Minibinder design against the transcriptional regulator CtsR

The target was CtsR from Carnobacteriaceae, a regulator known in Gram-positive bacteria for repressing heat-shock genes. The sequence used, which may be only part of the protein, was: MQGKRNISDIIENYLKDFLVNDNHVIIQRNELATLFECVPSQINYVIKTRFTQNRGYIVQSKRGGAGYVRISKLDFCHTHIIDALLSTLSNSLSMNEAVKVISQLHHEQVLTKREMLLIQASFERDMLQSHVDNDDQLRADLLKSQLRQLRYQYNESEE

The site lay on the target's C-terminal helices and adjoining loops, where nonpolar side chains mix with charged and polar ones. The starting binder had 64 residues and met the site mainly through its first two helices and nearby loops.

Starting binder: MPKFAGLSEAEFGLLFFAARRLIERNPDSDADAALRALFERLRGDIPEITDEFTDEFIRFVRSQ

Predicted starting complex, target first:
Amino acid sequence: MQGKRNISDIIENYLKDFLVNDNHVIIQRNELATLFECVPSQINYVIKTRFTQNRGYIVQSKRGGAGYVRISKLDFCHTHIIDALLSTLSNSLSMNEAVKVISQLHHEQVLTKREMLLIQASFERDMLQSHVDNDDQLRADLLKSQLRQLRYQYNESEE
Amino acid sequence: MPKFAGLSEAEFGLLFFAARRLIERNPDSDADAALRALFERLRGDIPEITDEFTDEFIRFVRSQ
Repeated sequence: MQGKRNISDIIENYLKDFLVNDNHVIIQRNELATLFECVPSQINYVIKTRFTQNRGYIVQSKRGGAGYVRISKLDFCHTHIIDALLSTLSNSLSMNEAVKVISQLHHEQVLTKREMLLIQASFERDMLQSHVDNDDQLRADLLKSQLRQLRYQYNESEE
Repeated sequence: MPKFAGLSEAEFGLLFFAARRLIERNPDSDADAALRALFERLRGDIPEITDEFTDEFIRFVRSQ
């Protein structure tokens, strides 16, 4: 590709530079339009065409005259959910609690159906092979390990 | 890995860690029976988990 003569490419690269170091960026359209000496509709065009969900981004905006937009990495949203869960998950987890957590992760699209089934199957008694008083602790430890593995794979995808 | 190509990397990792923990806790062949029973139950939703897959998978996990 010959140089970056397209203003849309320049704006895209500028925003992506923030997302290299941070997992989201908050912009005001008018300020950005002033910086690049373009109209705010050009900023909207870049955001809508270059920062799509299919390309790994979530864009959130609110109605109002301010023109603020948040652009977030999709993988960061999933890693945030996993990190929050790891920080709050008990050292002891009943089968019912585990199923609720995993089902919620599937509902949030952090897990596919097949990933959910694989995790749930690993919690069955013949897979834990423990005395009853240890099942809940082993289940919690296993789930935490599985979540860390998924978290690790997100990091490899970003690199 | 190509020999387990029917599963994504995430799916393989989830299954691998569960199997490894089971084998570490039960180094004898009892873990193999539990894994085979599990894989049979999963096969309805994950048809890539064949008997051949199961044999190769258990062998792979034990070699690690």

Every structure and binding outcome here was computed, and none was measured. A script chose the mutations, and each trial was built on and compared with the running best. Mutations always refer to the binder.

Trial 1. Our calculations indicated that A37M+L42M strongly disfavored complex formation with the target. In the binder's second helix, A37 had made no steady contact, while L42 had rested on target A121. The variant could not be placed reliably on the target. Methionine may have fitted less well than the more compact leucine, but the two mutations were not tested separately. Neither was kept.

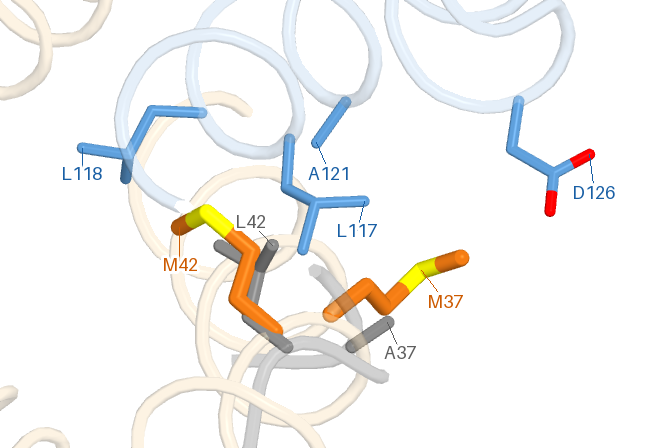
L42M and A37M near target L117, L118, A121 and D126, with old side chains in gray, new ones in orange and target residues in blue, as in all the close-ups. Dashes in these pictures mark polar contacts in a single prediction; the discussion ignores those that don't recur across predictions.

Trial 2. L35V, compared with the running best, produced looser predicted binding. L35, in the second helix, had touched target M127, whereas the shorter valine made no steady contact. The binder also shifted, gaining contacts with target L118 and L142 but losing those from binder E9 to target Q153 and from binder L22 to target Q129. The rearrangement may have mattered more than the missing M127 contact. The starting design remained the running best.

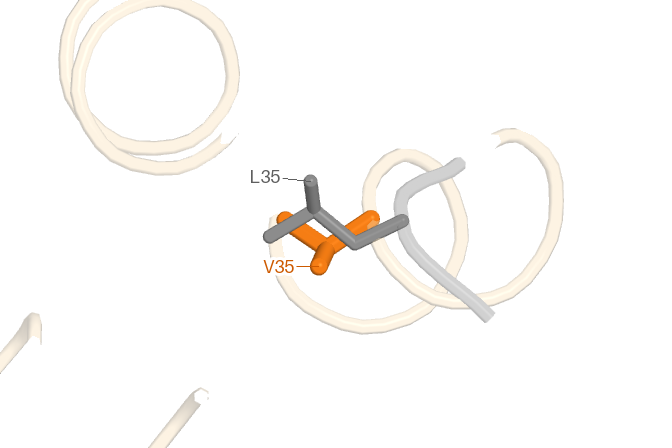
L35V, with the old binder laid onto the new pose and no target residue close enough to draw.

Trial 3. The mutation I46E was made, and the predicted outcome for binding was a steep decline. From the loop after the second helix, I46 had lain against target R114 and L118. With glutamate there, no dependable binding mode emerged. Although a nearby arginine might seem to invite an acid, the position probably needed nonpolar surface to cover L118, and burying a carboxylate is costly. I46 was retained.

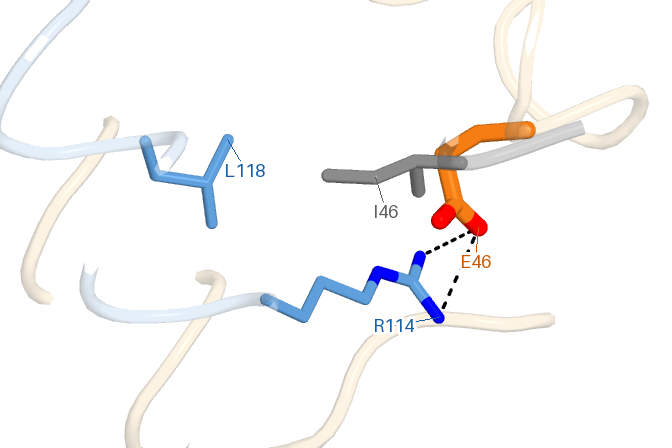
I46E beside target R114 and L118.

Trial 4. In the A10R variant, the binder's modelled hold on the target was stronger. A10, in the first helix, had only grazed target E115, L150 and Q153. Arginine formed a salt bridge with E115, packed against E115 and L150, and hydrogen-bonded to target Y154 and the backbone of V110. Its long stem and charged tip apparently suited a spot that offered both nonpolar surface and hydrogen-bond acceptors. Binder E9 lost its backbone hydrogen bond to Q153 but also moved away from the like charge of target E156. A10R was carried forward.

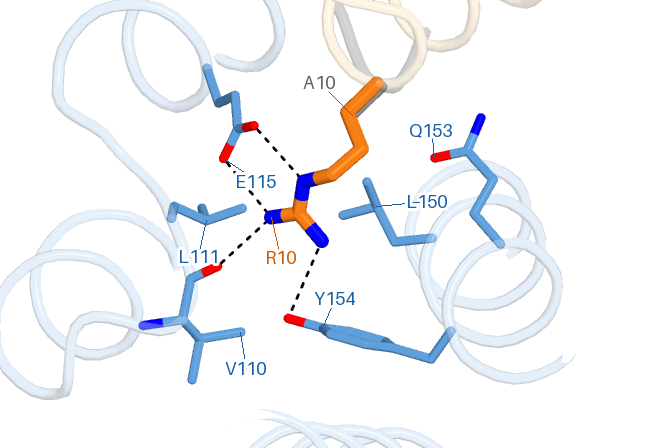
A10R among target V110, L111, E115, L150, Q153 and Y154.

Trial 5. I46M seemed not to matter for predicted binding. Methionine covered target R114 and L118 much as isoleucine had, and new contacts from binder L15 and A34 brought no clear benefit. Set beside the glutamate result, this suggested that nonpolar character counted for more than exact shape at this loop position. The mutation was not kept.

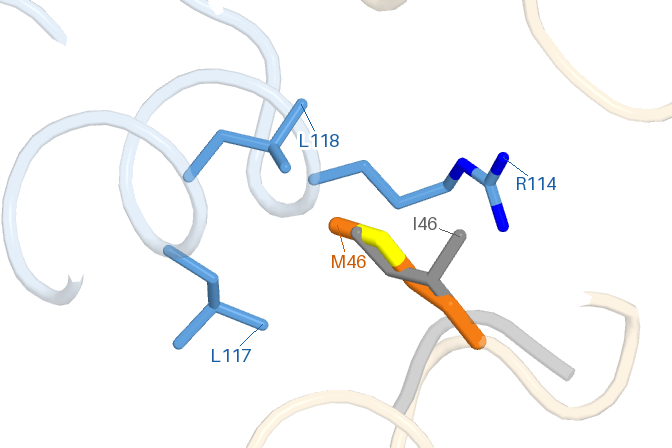
I46M next to target R114, L117 and L118.

Trial 6. Carrying R25Y+A34E, the binder was expected to attach about as firmly as the running best. In the first helix, R25 had only brushed target L138, while tyrosine lay on both L138 and L142. In the second helix, glutamate at 34 stayed as peripheral as alanine, just reaching target D126. Binder L35 lost its contact with target M127. The added aromatic packing brought no net gain in this pair, which was set aside.

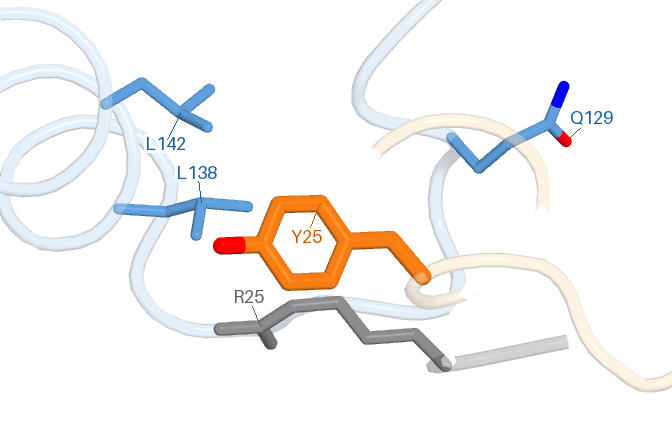
R25Y with target Q129, L138 and L142.

Trial 7. Calculations indicated that L7M+L15K heavily disfavored complex formation. L7, in the binder's N-terminal loop, had lightly touched target R114, and L15, in the first helix, lay at the edge of target L118. The variant's position on the target was uncertain. A lysine charge beside L118 was a plausible cause, as was disturbance of the binder's own core, but L7M could not be excluded. Both were dropped.

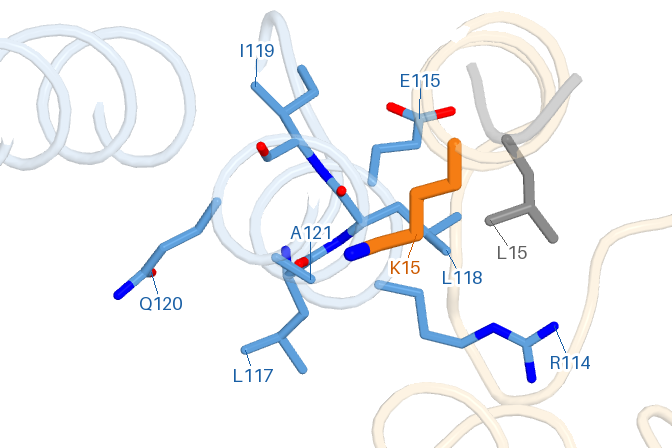
L15K, with the variant laid onto the earlier design's pose, near target R114, E115, L117, L118 and A121.

Trial 8. Relative to the running best, L22F gave roughly equivalent computed binding. Leucine and phenylalanine both rested on target M127 from this first-helix position, and the salt bridge from binder R41 to target D126 was lost. The larger ring found no additional partner, so its bulk seemed to be tolerated without being useful. L22 stayed.

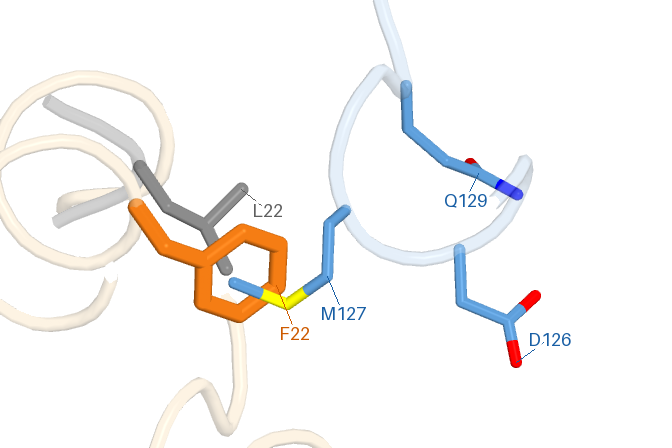
L22F near target D126, M127 and Q129.

Trial 9. With F17H+L35I, the predicted outcome for binding was essentially no change. F17, in the first helix, had packed against target L142 and S145, whereas the more polar histidine met S145 and Q146. Isoleucine at 35 lost target M127, as valine had in trial 2, so that loss alone was unlikely to explain the earlier decline. Neither mutation was carried forward.

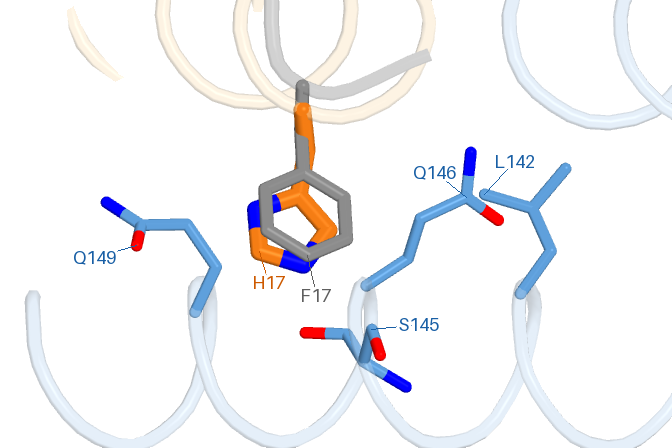
F17H alongside target L142, S145, Q146 and Q149.

Trial 10. In the E11S+L42K variant, the predicted hold on the target was far weaker. E11, in the first helix, had formed a salt bridge with target R114 and packed against R114 and L118. L42 had covered target L118 and A121. No trustworthy model of the complex was obtained. Serine removed a charge partner and lysine brought a charge to a nonpolar patch, so either could have been responsible. The pair was discarded.

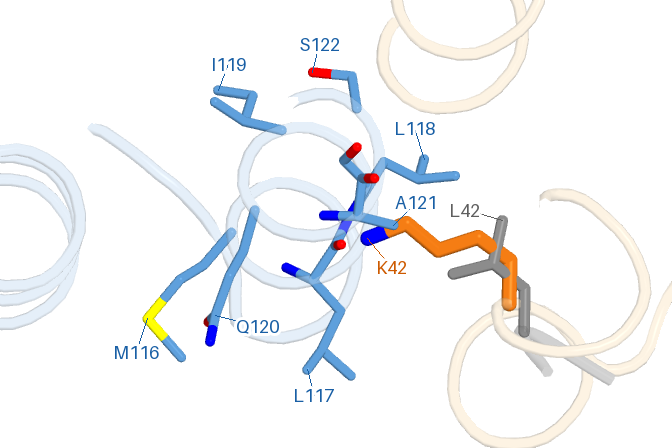
L42K, with the variant laid onto the earlier design's pose, against target residues M116 to S122.

Trial 11. G13V+I46F seemed to help binding in the predictions. G13, in the first helix, had scarcely reached target Q153, while valine packed against target Q149 and Y154. Phenylalanine at 46 kept the contacts with target R114 and L118. Binder E9 also settled on Y154 and hydrogen-bonded to the backbone of target N155. Valine may have filled a gap and the ring may have covered L118 more fully, but their shares could not be separated. Both joined A10R in the running best.

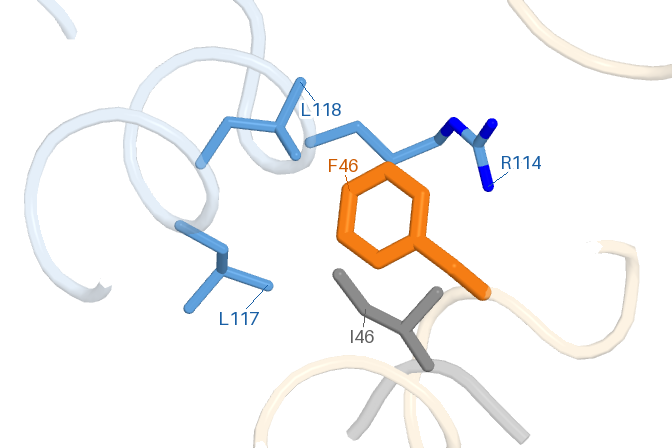
I46F facing target R114, L117 and L118.

Trial 12. Carrying R10N+F46Q, the binder was predicted to attach much less firmly. Asparagine at 10 still touched target L150 and hydrogen-bonded to E115, but it could not form the salt bridge and no longer reached V110 or Y154. Glutamine at 46 kept target R114 and lost L118. Binder E9 and V13 also came away from Y154. The result fitted a need for reach and charge at 10 and nonpolar bulk at 46, without showing which mattered more. Neither mutation was kept.

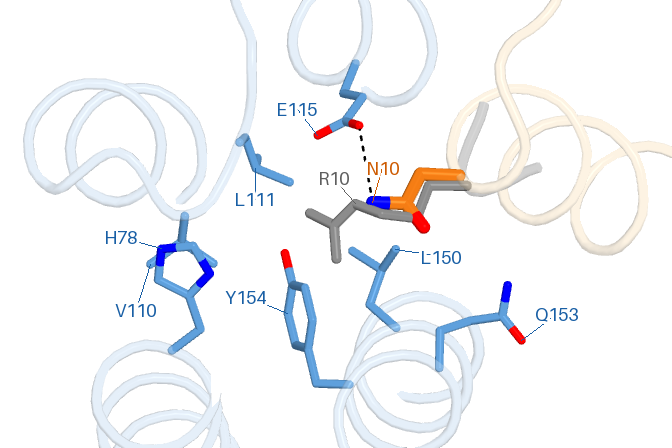
R10N amid target H78, V110, L111, E115, L150, Q153 and Y154.

Trial 13. Our calculations indicated that E11H greatly disfavored complex formation. Glutamate had paired with target R114 and touched L118, and with histidine in its place the binder had no well-defined position. This single mutation showed that position 11 was sensitive in its own right. As with serine in trial 10, the likely problem was the loss of the negative charge facing R114. E11 was retained.

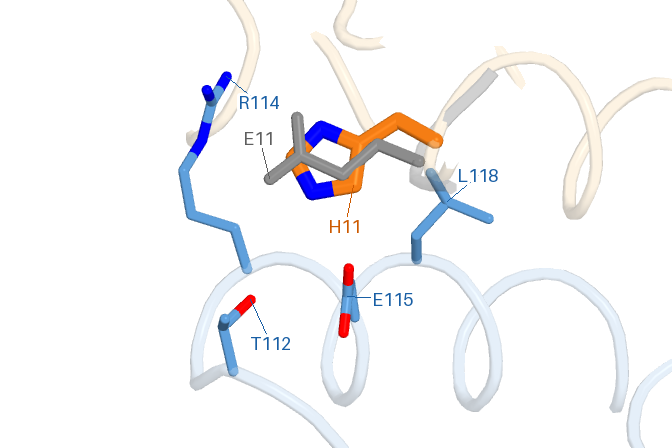
E11H close to target T112, R114, E115 and L118.

Trial 14. N26L+L38F, compared with the running best, produced tighter predicted binding. In the loop between the first two helices, N26 had touched target Q129, whereas leucine lay on target H131. In the second helix, phenylalanine kept the contacts of L38 with target A121 and M127 and added S122. Binder L22 moved from M127 and Q129 to target L142, and binder R25 gained a salt bridge with target D141. Binder E11 left L118 but stayed paired with R114. The added nonpolar bulk probably seated the binder better, though neither mutation could be credited alone. Both were carried forward.

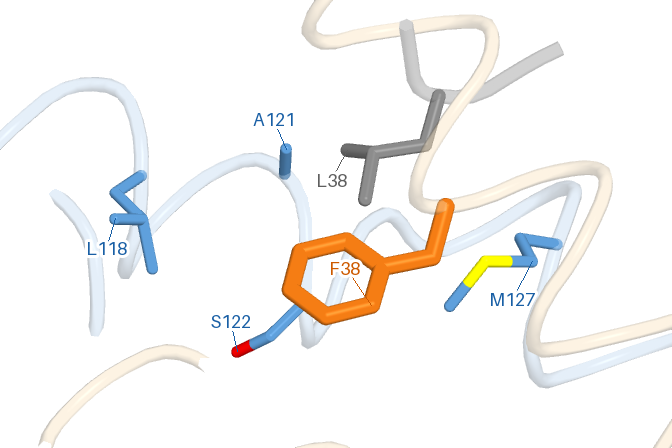
L38F with target L118, A121, S122 and M127.

Trial 15. The mutation R21V was made, and computed binding showed no real change. R21, in the first helix, had packed against target D141 and L142 and formed a salt bridge with D141. Valine kept only L142. That salt bridge therefore appeared dispensable, perhaps because binder R25 could also pair with D141. The running best was unchanged.

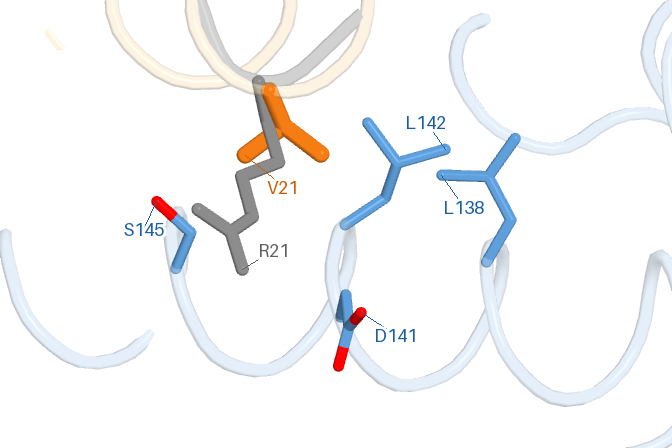
R21V opposite target L138, D141, L142 and S145.

Trial 16. In the R21Y+A34W variant, the modelled hold on the target was much weaker. Tyrosine packed against target L138, D141 and L142, with a hydrogen bond to D141 replacing the salt bridge. Tryptophan lay on target S122, M127 and H131, where alanine had made only glancing contact. However, binder R25 lost L138 and D141, and binder D30 lost its hydrogen bond to H131. The large rings may have crowded their neighbors, although the contacts did not fully explain so large a drop. Both were dropped.

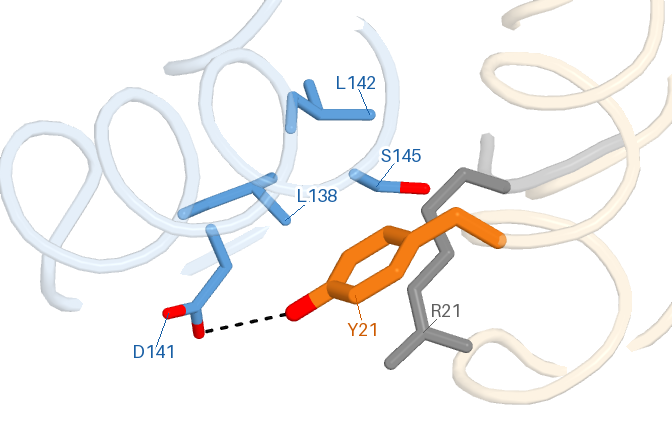
R21Y beside target L138, D141, L142 and S145.

Trial 17. K3R+A34L appeared to make little difference to predicted binding. Position 3, in the N-terminal loop, made no steady contact as either lysine or arginine. Leucine at 34 packed against target M127, L128 and H131, and binder L22 and L26 gained contacts too. A medium-sized side chain evidently fitted here, but the contacts did not explain why it brought no gain. The pair was not kept.

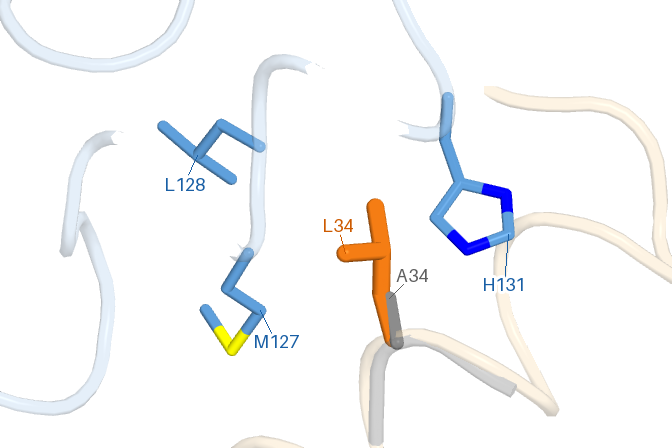
A34L near target M127, L128 and H131.

Trial 18. Carrying E9K+A37L, the binder was expected to attach with about equal firmness. In the first helix, lysine preserved the packing of E9 on target Y154 and its hydrogen bond to the N155 backbone, while adding contacts with N155 and E156. Leucine at 37 touched target M127, as alanine had, and binder D30 lost its hydrogen bond to target H131. Position 9 thus seemed to accept either charge. Neither mutation was adopted.

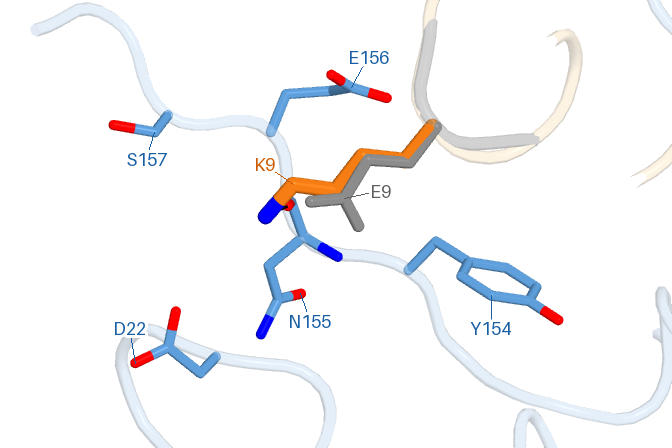
E9K with target D22, Y154, N155, E156 and S157.

The overall best design came from trial 14 and carried A10R+G13V+N26L+L38F+I46F. It was predicted to bind far better than the starting design, with a confidently modelled interface.

Final binder: MPKFAGLSEREFVLLFFAARRLIERLPDSDADAALRAFFERLRGDFPEITDEFTDEFIRFVRSQ

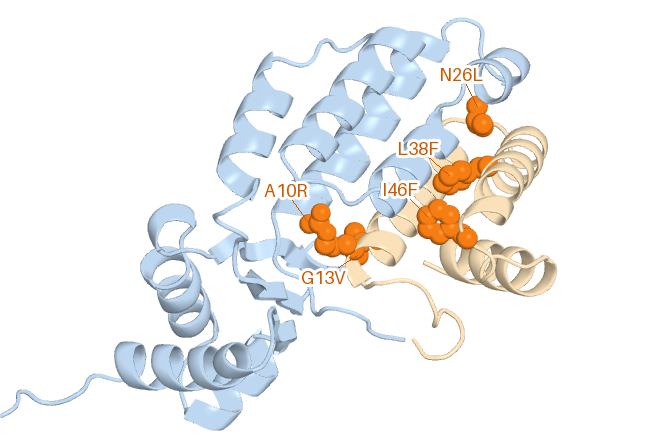
The whole final complex, with the target in pale blue, the binder in pale orange and the side chains that differ from the start as orange spheres.

For this target, the predictions favored a charged pair on the binder's first helix: arginine at 10, reaching target E115, V110 and Y154, and glutamate at 11, facing target R114. They also favored nonpolar cover along the target surface from L118 through A121 to M127, supplied by binder L15, F38, L42 and F46. Isoleucine and methionine were comparable at 46, while the support for phenylalanine at 38 and 46, valine at 13 (on target Q149 and Y154) and leucine at 26 (on target H131) came from paired mutations. Binder L14 packed against target I119 and L150 in both the starting and final designs but was never varied.

The predictions most clearly disfavored glutamate at 46 and histidine at 11, and more moderately valine at 35. On the weaker evidence of pairs, they also argued against lysine at 15, replacing L42, shortening R10, glutamine at 46, and large rings at 21 and 34 together. Positions 9, 17, 21, 22, 25, 34 and 37 each tolerated some substitution, but extra contacts there did not by themselves improve predicted binding.